# Computed mutational analysis of a 78-residue minibinder against an RNI-like protein from Glomeraceae

## The site and the starting design

The target site poses a mixed chemical problem. Greasy leucine, isoleucine and alanine side chains lie close to basic lysines and an arginine, and a strand offers backbone groups that need hydrogen-bonding partners. A binder must bury nonpolar surface without leaving charges or polar groups unsatisfied.

The target was an RNI-like protein from Glomeraceae, a family of fungi that live in symbiosis with plant roots; the sequence may be one domain of it. All structures and outcomes here were computed, not measured: each mutant was judged by a model's score for its interface.

Target sequence: MKYESIGKVLKLIAESYPNLKYLNISTLCNGFAENDKGLCAIVNSCHKIEYLNISKRTEFSETSICNVIRSCPRFQYLDLSFCRITNITIEEIAKSCPKLKYLNLRGYYE

Starting minibinder: MKLFKYSFIHKGDEYTYIFESAEDEISSASLALLLKQAIFAAEDDEDEFEIKIERGDKILRKETLTLSEVRKEFKKLQ

This is the structural model for those sequences.
Amino acid sequence: MKYESIGKVLKLIAESYPNLKYLNISTLCNGFAENDKGLCAIVNSCHKIEYLNISKRTEFSETSICNVIRSCPRFQYLDLSFCRITNITIEEIAKSCPKLKYLNLRGYYE
Amino acid sequence: MKLFKYSFIHKGDEYTYIFESAEDEISSASLALLLKQAIFAAEDDEDEFEIKIERGDKILRKETLTLSEVRKEFKKLQ
């Protein structure tokens, strides 16, 4: 892989794999300041994701996380632990994810 | 912070929703999510849901609800 940041990797994935079902980016890589561009690319291109793990990815805003949740109604597994979320995200999941069997929201609530 | 596990069993499938909170009480938002997911999973009006809510190693709620009871409780939380 030639990529140095998660945002560039996510853009490539979104461009290359619009039928992606499984995405796990919870492994530690560069902890840059807030950067929603990668999730924006996923929102625009990848609507069939069934498994998402972005645990501990604090660079993503709650707005962008909620946008992913709205655009990906097929989630069966969602791990948002230690992400910057509030009960707004819980409400969006309840509206948007009818097939959800596993949810992990460990971490801070305001 | 305390670890909460909200789960239900429906026709042998287990659904699990994990939350953390500083509060000791059951969260309305988390319970609403659990009940909504049970409604989504329902296949028949006669379906039953074995619901369990745990805080750490303590069981705060464990009971079997019918789909009708699930819908009524969900509506109260809206």
């Amino acid at each position: 892989m030639k990529y140095e940041s998660i945002g560039k990797v996510l853009k490539l994935i979104a461009e290359s794999y619009p039928n992606l079902k499984y995405l796990n980016i919870s492994t530690l890589c560069n902890g840059f300041a807030e950067n929603d561009k990668g999730l924006c690319a996923i929102v625009n291109s990848c609507h069939k994701i069934e498994y998402l793990n972005i645990s501990k990815r604090t660079e993503f805003s709650e707005t962008s996380i909620c946008n992913v949740i709205r655009s990906c109604p097929r989630f069966q597994y969602l791990d948002l632990s230690f992400c910057r979320i509030t009960n707004i995200t819980i409400e969006e999941i309840a509206k948007s994810c009818p097939k959800l069997k596993y949810l992990n929201l460990r971490g801070y609530y305001e | 912070m305390k670890l909460f596990k909200y789960s239900f069993i429906h026709k042998g499938d287990e659904y699990t929703y994990i939350f953390e909170s500083a509060e000791d009480e059951i969260s309305s938002a988390s319970l609403a999510l659990l009940l909504k997911q049970a409604i989504f999973a329902a296949e028949d009006d006669e379906d039953e849901f074995e619901i369990k809510i745990e805080r750490g190693d303590k069981i705060l709620r464990k009971e079997t609800l019918t789909l009708s009871e699930v819908r009524k409780e969900f509506k109260k939380l809206q």

In the starting model, the binder's second strand (D13 to E20) lay along target residues K101 to G107, while its first helix (L33, Q37, F40) covered target residues I90 to P98. Each mutant below was built from the best design so far and compared with it.

## E20→L

Binder residue E20, on strand 2, formed a salt bridge with target R106, packed against it, and hydrogen-bonded through its side chain to the backbone of target G107. The E20→L mutant was predicted to bind much more weakly and was set aside. The model gave no reliable placement, so its contacts cannot be read. Leucine has no charge to offer R106, which probably contributed.

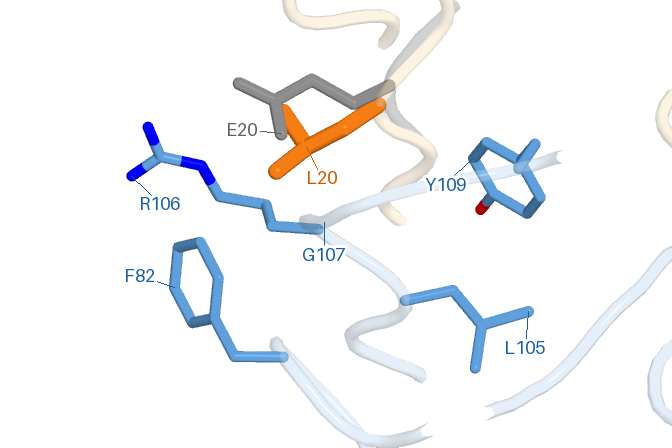
Binder mutation E20→L laid onto the earlier pose, with the old side chain in gray, the new one in orange and target residues, including R106 and G107, in blue. In every panel, a dashed line is a polar contact in that particular model; the text goes by what most predictions agree on, which may be fewer bonds.

## Y17→P

Binder Y17, in the middle of strand 2, packed on target L100 and L103, and its side chain hydrogen-bonded to the backbone of L100. With proline there, the mutant was expected to be a weaker binder, and the starting design remained the best so far. No trustworthy pose was available. Proline lacks both the aromatic ring and the hydroxyl, a likely reason for the loss.

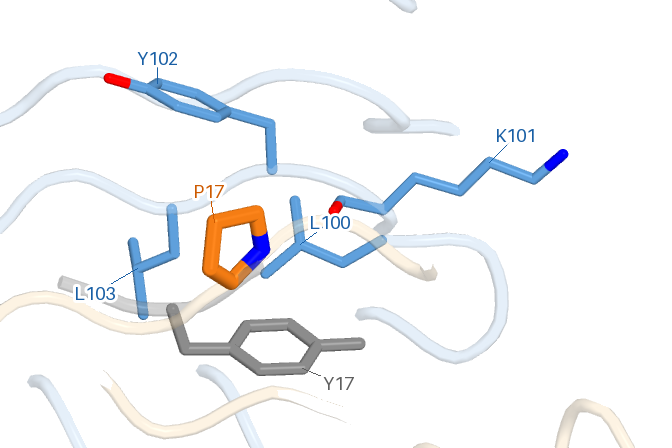
Binder mutation Y17→P laid onto the earlier pose, near target residues L100 and L103.

## L33→V + Q37→M

Both mutations fell on helix 1 of the binder. L33 packed on target I90, I93 and A94, and the side chain of Q37 hydrogen-bonded to the backbone of target C97. The double mutant was much less likely to bind, by the model, and was not kept. Its interface was not confidently modeled. Valine is smaller than leucine and methionine cannot replace glutamine's amide, but the pair does not show which change mattered.

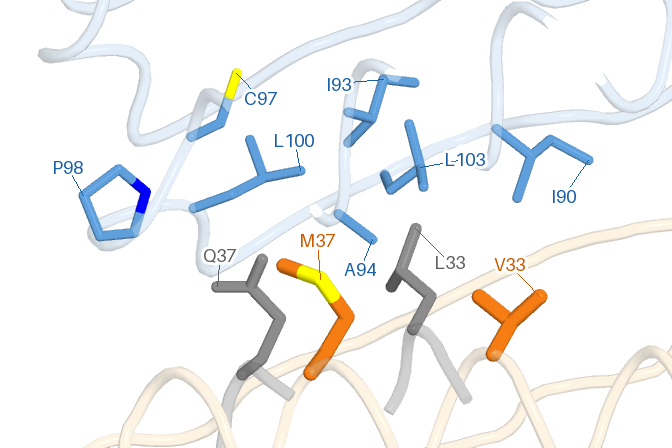
Binder mutations L33→V and Q37→M, near target residues I90, I93, A94 and C97.

## T16→Y

Binder T16 paired through its backbone with target K101 and L103, and its side chain packed on target Y102. The tyrosine mutant was predicted to bind far worse, leaving the best design so far unchanged. The model did not settle on a dependable pose. Tyrosine is much bulkier than threonine, so crowding beside Y102 is a plausible cause.

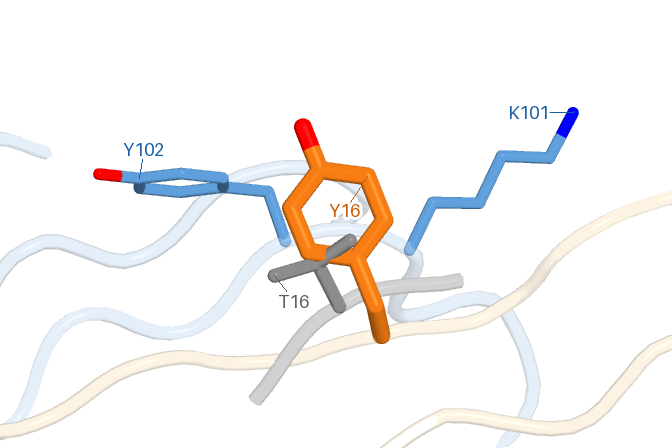
Binder mutation T16→Y, near target residues K101 and Y102.

## F19→Y

Binder F19 packed on target I90, L103 and L105, an entirely nonpolar set. Changing it to tyrosine was expected to reduce affinity greatly, and the mutation was dropped. The new contacts could not be assigned with confidence. The added hydroxyl is polar, and may have been poorly accommodated among these aliphatic side chains.

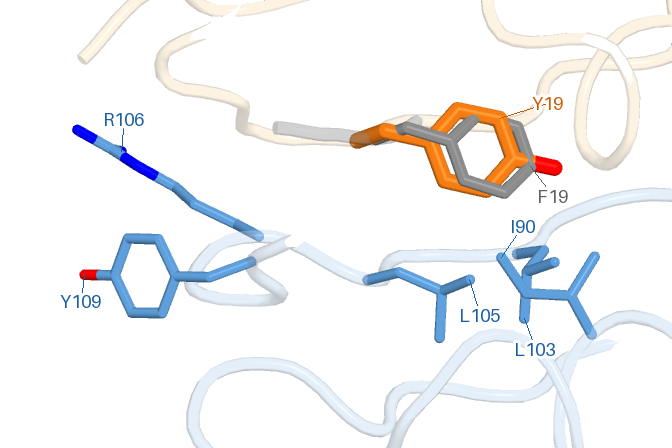
Binder mutation F19→Y, near target residues I90, L103 and L105.

## Y17→W + K36→Q

Y17 of the binder held the contacts with target L100 and L103 described above; K36, on helix 1, only grazed target A94. This double mutant was predicted to bind much more weakly and was not carried forward. Again the pose was unreliable. Tryptophan keeps an aromatic surface but is larger and lacks tyrosine's hydroxyl, which may explain the result, though the pair alone cannot separate the two mutations.

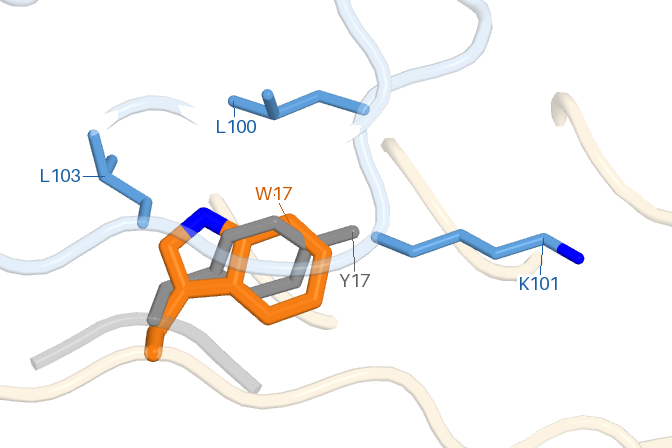
Binder mutation Y17→W, near target residues L100, K101 and L103.

## E20→D + L33→M

E20 was the binder's partner for target R106 and G107, and L33 its contact with target I90, I93 and A94. Together the two mutations were expected to give a weaker binder, so the starting design stayed in place. Here the contacts could be read. D20 kept the salt bridge with R106 and the hydrogen bond to the backbone of G107, and also packed on target Y109. M33 touched only target L103, and binder F19 lost its packing on I90. The thinner nonpolar contact around M33 is the likelier weakness, although the mutations were not tested apart here.

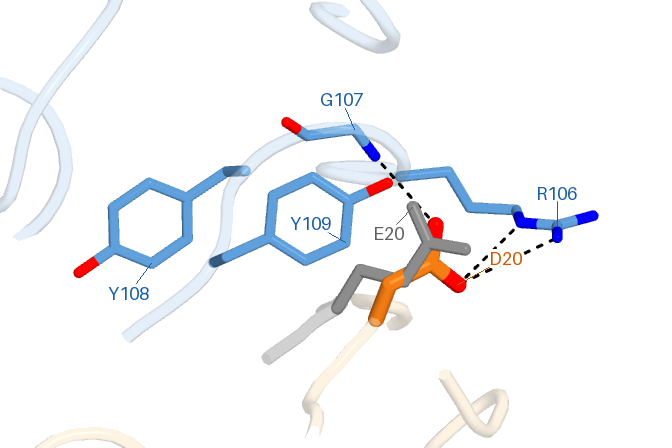
Binder mutation E20→D, near target residues R106, G107 and Y109.

## T16→Y + Q37→F

T16 contributed backbone pairing with target K101 and L103, and Q37 a side-chain hydrogen bond to the backbone of target C97. The double mutant was far less likely to bind, by the model, and was rejected. No firm contacts emerged. T16→Y had already fared as badly by itself, so bulk at position 16 may account for the loss; the effect of F37 remains unknown.

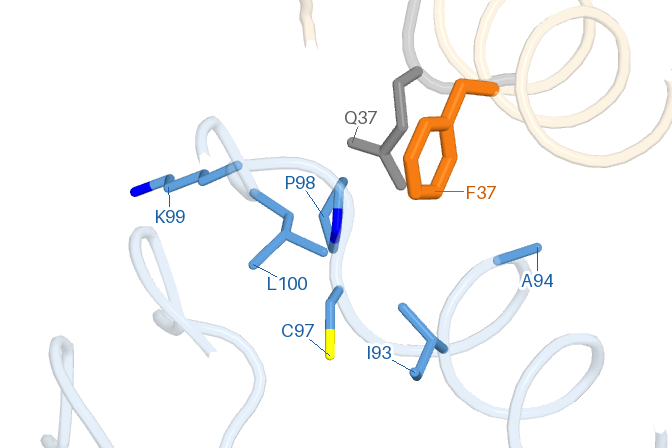
Binder mutation Q37→F, near target residues I93, A94, C97 and P98.

## L33→F

Binder L33 packed on target I90, I93 and A94. The phenylalanine mutant was predicted to bind much more tightly than the starting design, and became the best design so far. F33 kept all three contacts and added target L103, while binder Q37 lost its hydrogen bond to the backbone of C97. A larger, wholly nonpolar side chain probably covered more of this greasy patch, outweighing the lost polar contact.

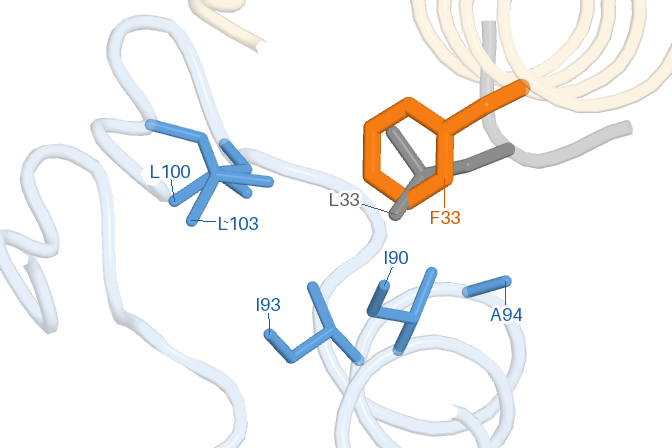
Binder mutation L33→F, near target residues I90, I93, A94 and L103.

## F19→D

In the design carrying F33, binder F19 packed on target L105. Aspartate at this position was expected to reduce affinity severely, and F19 was retained. D19 made only marginal contact with L105. Binder Y17 gained packing on L105 but lost both its contacts with target L100, and F33 lost I90. A negative charge is a poor match for leucine, which likely explains much of the damage.

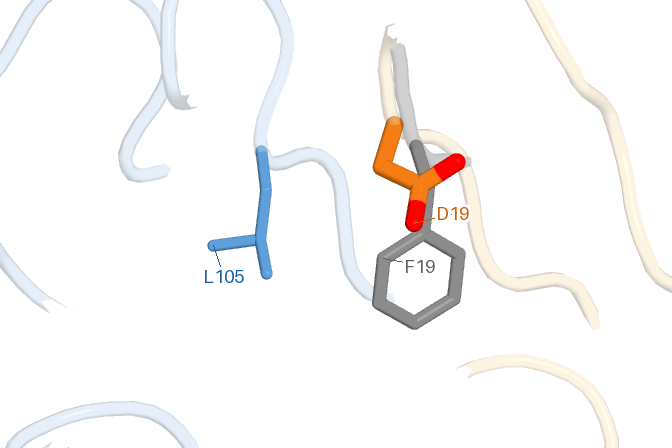
Binder mutation F19→D, near target residue L105.

## A29→L + F40→Y

Both positions lie on the binder's helix 1. A29 had no steady contact with the target, and F40 packed on target P98. The double mutant was predicted to bind better and replaced the L33→F design as the best so far. L29 packed on target I90. Y40 still packed on P98 and hydrogen-bonded through its side chain to the backbone of target A94 and K95, while binder K36 lost its packing on A94. Added nonpolar surface and a useful hydroxyl both suit these surroundings, but their separate contributions are unknown.

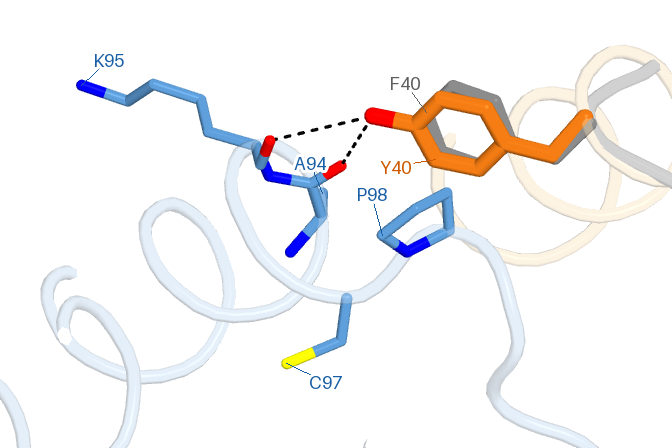
Binder mutation F40→Y, near target residues A94, K95 and P98.

## D13→E

Binder D13, on strand 2, formed a salt bridge with target K101. The glutamate mutant was predicted to bind about as well as its parent and was not adopted. E13 formed the same salt bridge. Both side chains are acidic, so either can apparently answer the lysine's positive charge.

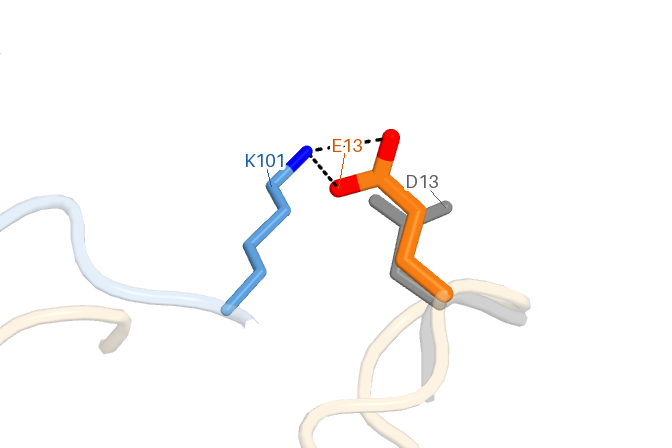
Binder mutation D13→E, near target residue K101.

## E20→Y

As before, binder E20 paired with target R106 and hydrogen-bonded to the backbone of target G107. The E20→Y mutant was expected to be a much weaker binder, and E20 stayed. Y20 packed on and hydrogen-bonded to R106, but the salt bridge and the G107 contact were gone, as was the packing of binder L3 on R106. A neutral tyrosine probably could not make up for the missing negative charge.

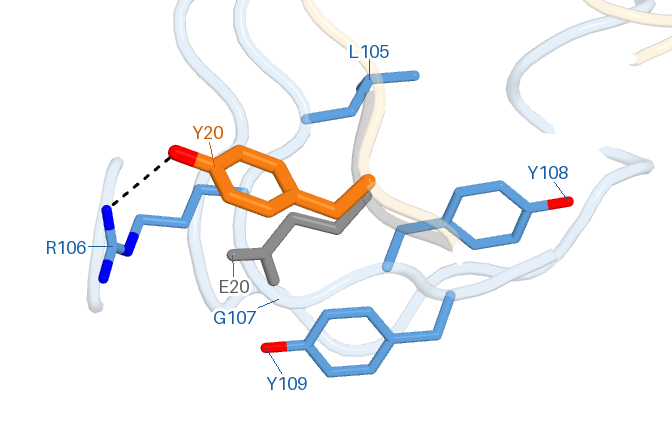
Binder mutation E20→Y, near target residues R106 and G107.

## K36→Q

Binder K36 made only slight contact with target A94. Replacing it with glutamine left predicted binding essentially unchanged, and the mutation was not taken up. Q36 made the same slight contact, although Y40 lost its hydrogen bond to the backbone of target K95. With so little contact, the side chain at 36 seems to matter little. This shifts suspicion for the earlier Y17→W + K36→Q loss toward W17, with the caution that the parent designs differed.

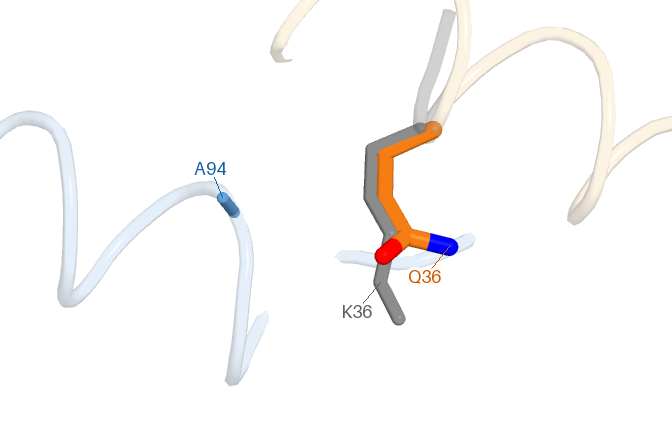
Binder mutation K36→Q, near target residue A94.

## I18→A

Binder I18 packed on target Y102 and N104, and paired through its backbone with target L103 and L105. The alanine mutant was less likely to bind, by the model, so isoleucine was kept. A18 preserved the backbone pairing but lost the side-chain packing. Binder F19 gained contact with L103, while Y40 lost its bond to the backbone of K95. Alanine's small size is the simplest explanation.

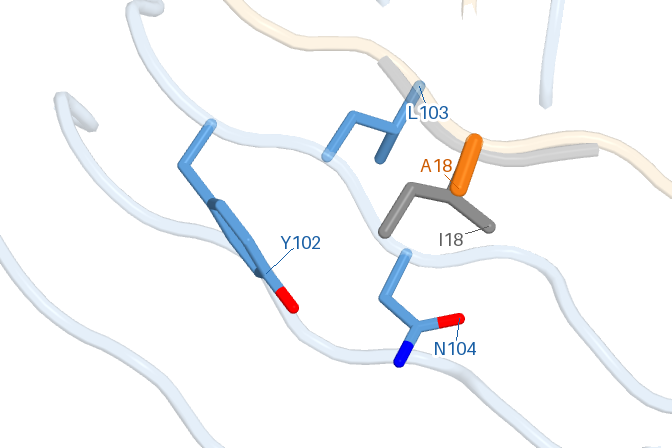
Binder mutation I18→A, near target residues Y102, L103 and N104.

## E20→D

This mutation, seen earlier beside L33→M, was now tested alone at the binder's contact with target R106 and G107. Predicted affinity was about the same, and the best design so far stood. D20 kept its packing on R106 and its hydrogen bond to the backbone of G107; the salt bridge was no longer registered, while binder I18 gained packing on R106. Aspartate still places a negative charge near the arginine, which may be why little changed. The result also points to M33 as the likelier problem in the earlier pair, again across different parents.

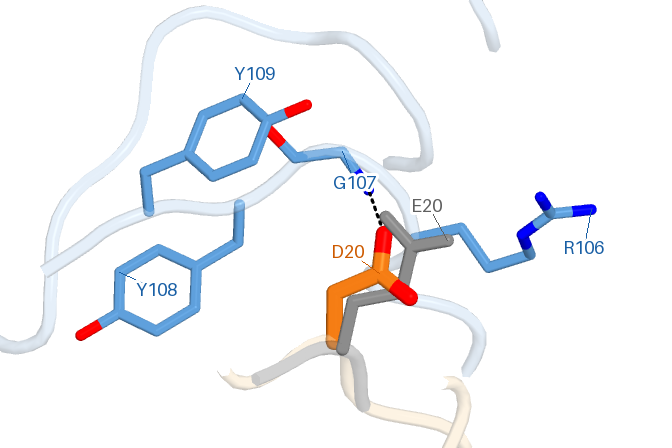
Binder mutation E20→D alone, near target residues R106 and G107.

## F33→Y

Binder F33 now packed on target I90, I93, A94, L100 and L103. The tyrosine mutant was predicted to bind far more weakly and was discarded. Y33 kept only A94 and L103; binder Y17 lost its packing on L100 and L103, and F19 its packing on I90. Tyrosine is similar in shape to phenylalanine, so the polar hydroxyl in a nonpolar pocket is the probable culprit.

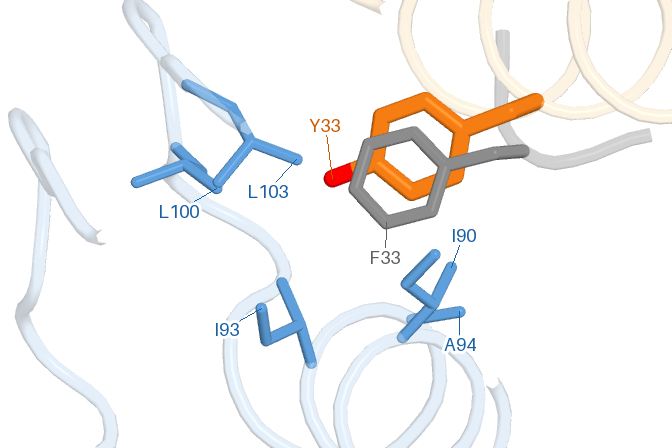
Binder mutation F33→Y, near target residues I90, I93, A94, L100 and L103.

## E20→W + L29→Y

E20 held its charged contact with target R106 and its hydrogen bond to the backbone of G107, while L29 packed on target I90. The double mutant was expected to bind much worse and was not accepted. Its pose was too uncertain to interpret. Tryptophan removes the negative charge, consistent with the other neutral residues tried at 20, but any part played by Y29 cannot be isolated.

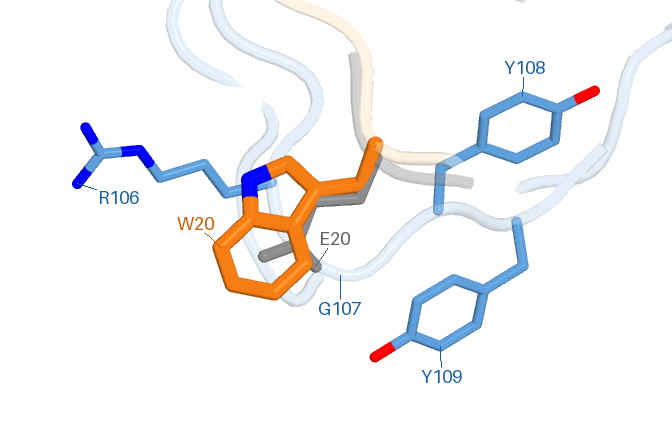
Binder mutation E20→W, near target residues R106, G107 and Y109.

## The best design overall

The best design combined L33→F, A29→L and F40→Y, and was predicted to bind far more tightly than the starting minibinder. Whether it binds in reality is unknown.

Final minibinder: MKLFKYSFIHKGDEYTYIFESAEDEISSLSLAFLLKQAIYAAEDDEDEFEIKIERGDKILRKETLTLSEVRKEFKKLQ

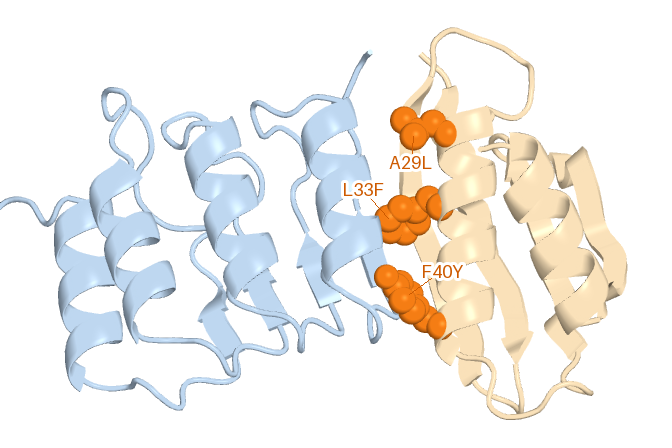
The whole final complex, with the target in pale blue, the binder in pale orange and the side chains that differ from the start as orange spheres.

## What this target wants from a binder

The predictions favored a large, purely nonpolar side chain at position 33, over target I90, I93, A94, L100 and L103. Phenylalanine served best; tyrosine was much worse, and valine and methionine fell short only in pairs. Position 19 likewise favored phenylalanine over a hydroxyl or a charge.

At the basic end, position 20 called for an acid near target R106: glutamate and aspartate scored alike, while leucine and tyrosine did much worse, as did tryptophan in a pair. Position 13 accepted either acid opposite target K101.

Along the strand, the model favored tyrosine at 17, threonine rather than bulky tyrosine at 16, and isoleucine rather than alanine at 18. On the helix, leucine at 29 and tyrosine at 40 helped as a pair, with credit unassigned. Position 36 tolerated change, and position 37 was never tested alone. Above all, the predictions advise against placing polar groups in the leucine-rich pocket or giving up the negative charge beside the arginine.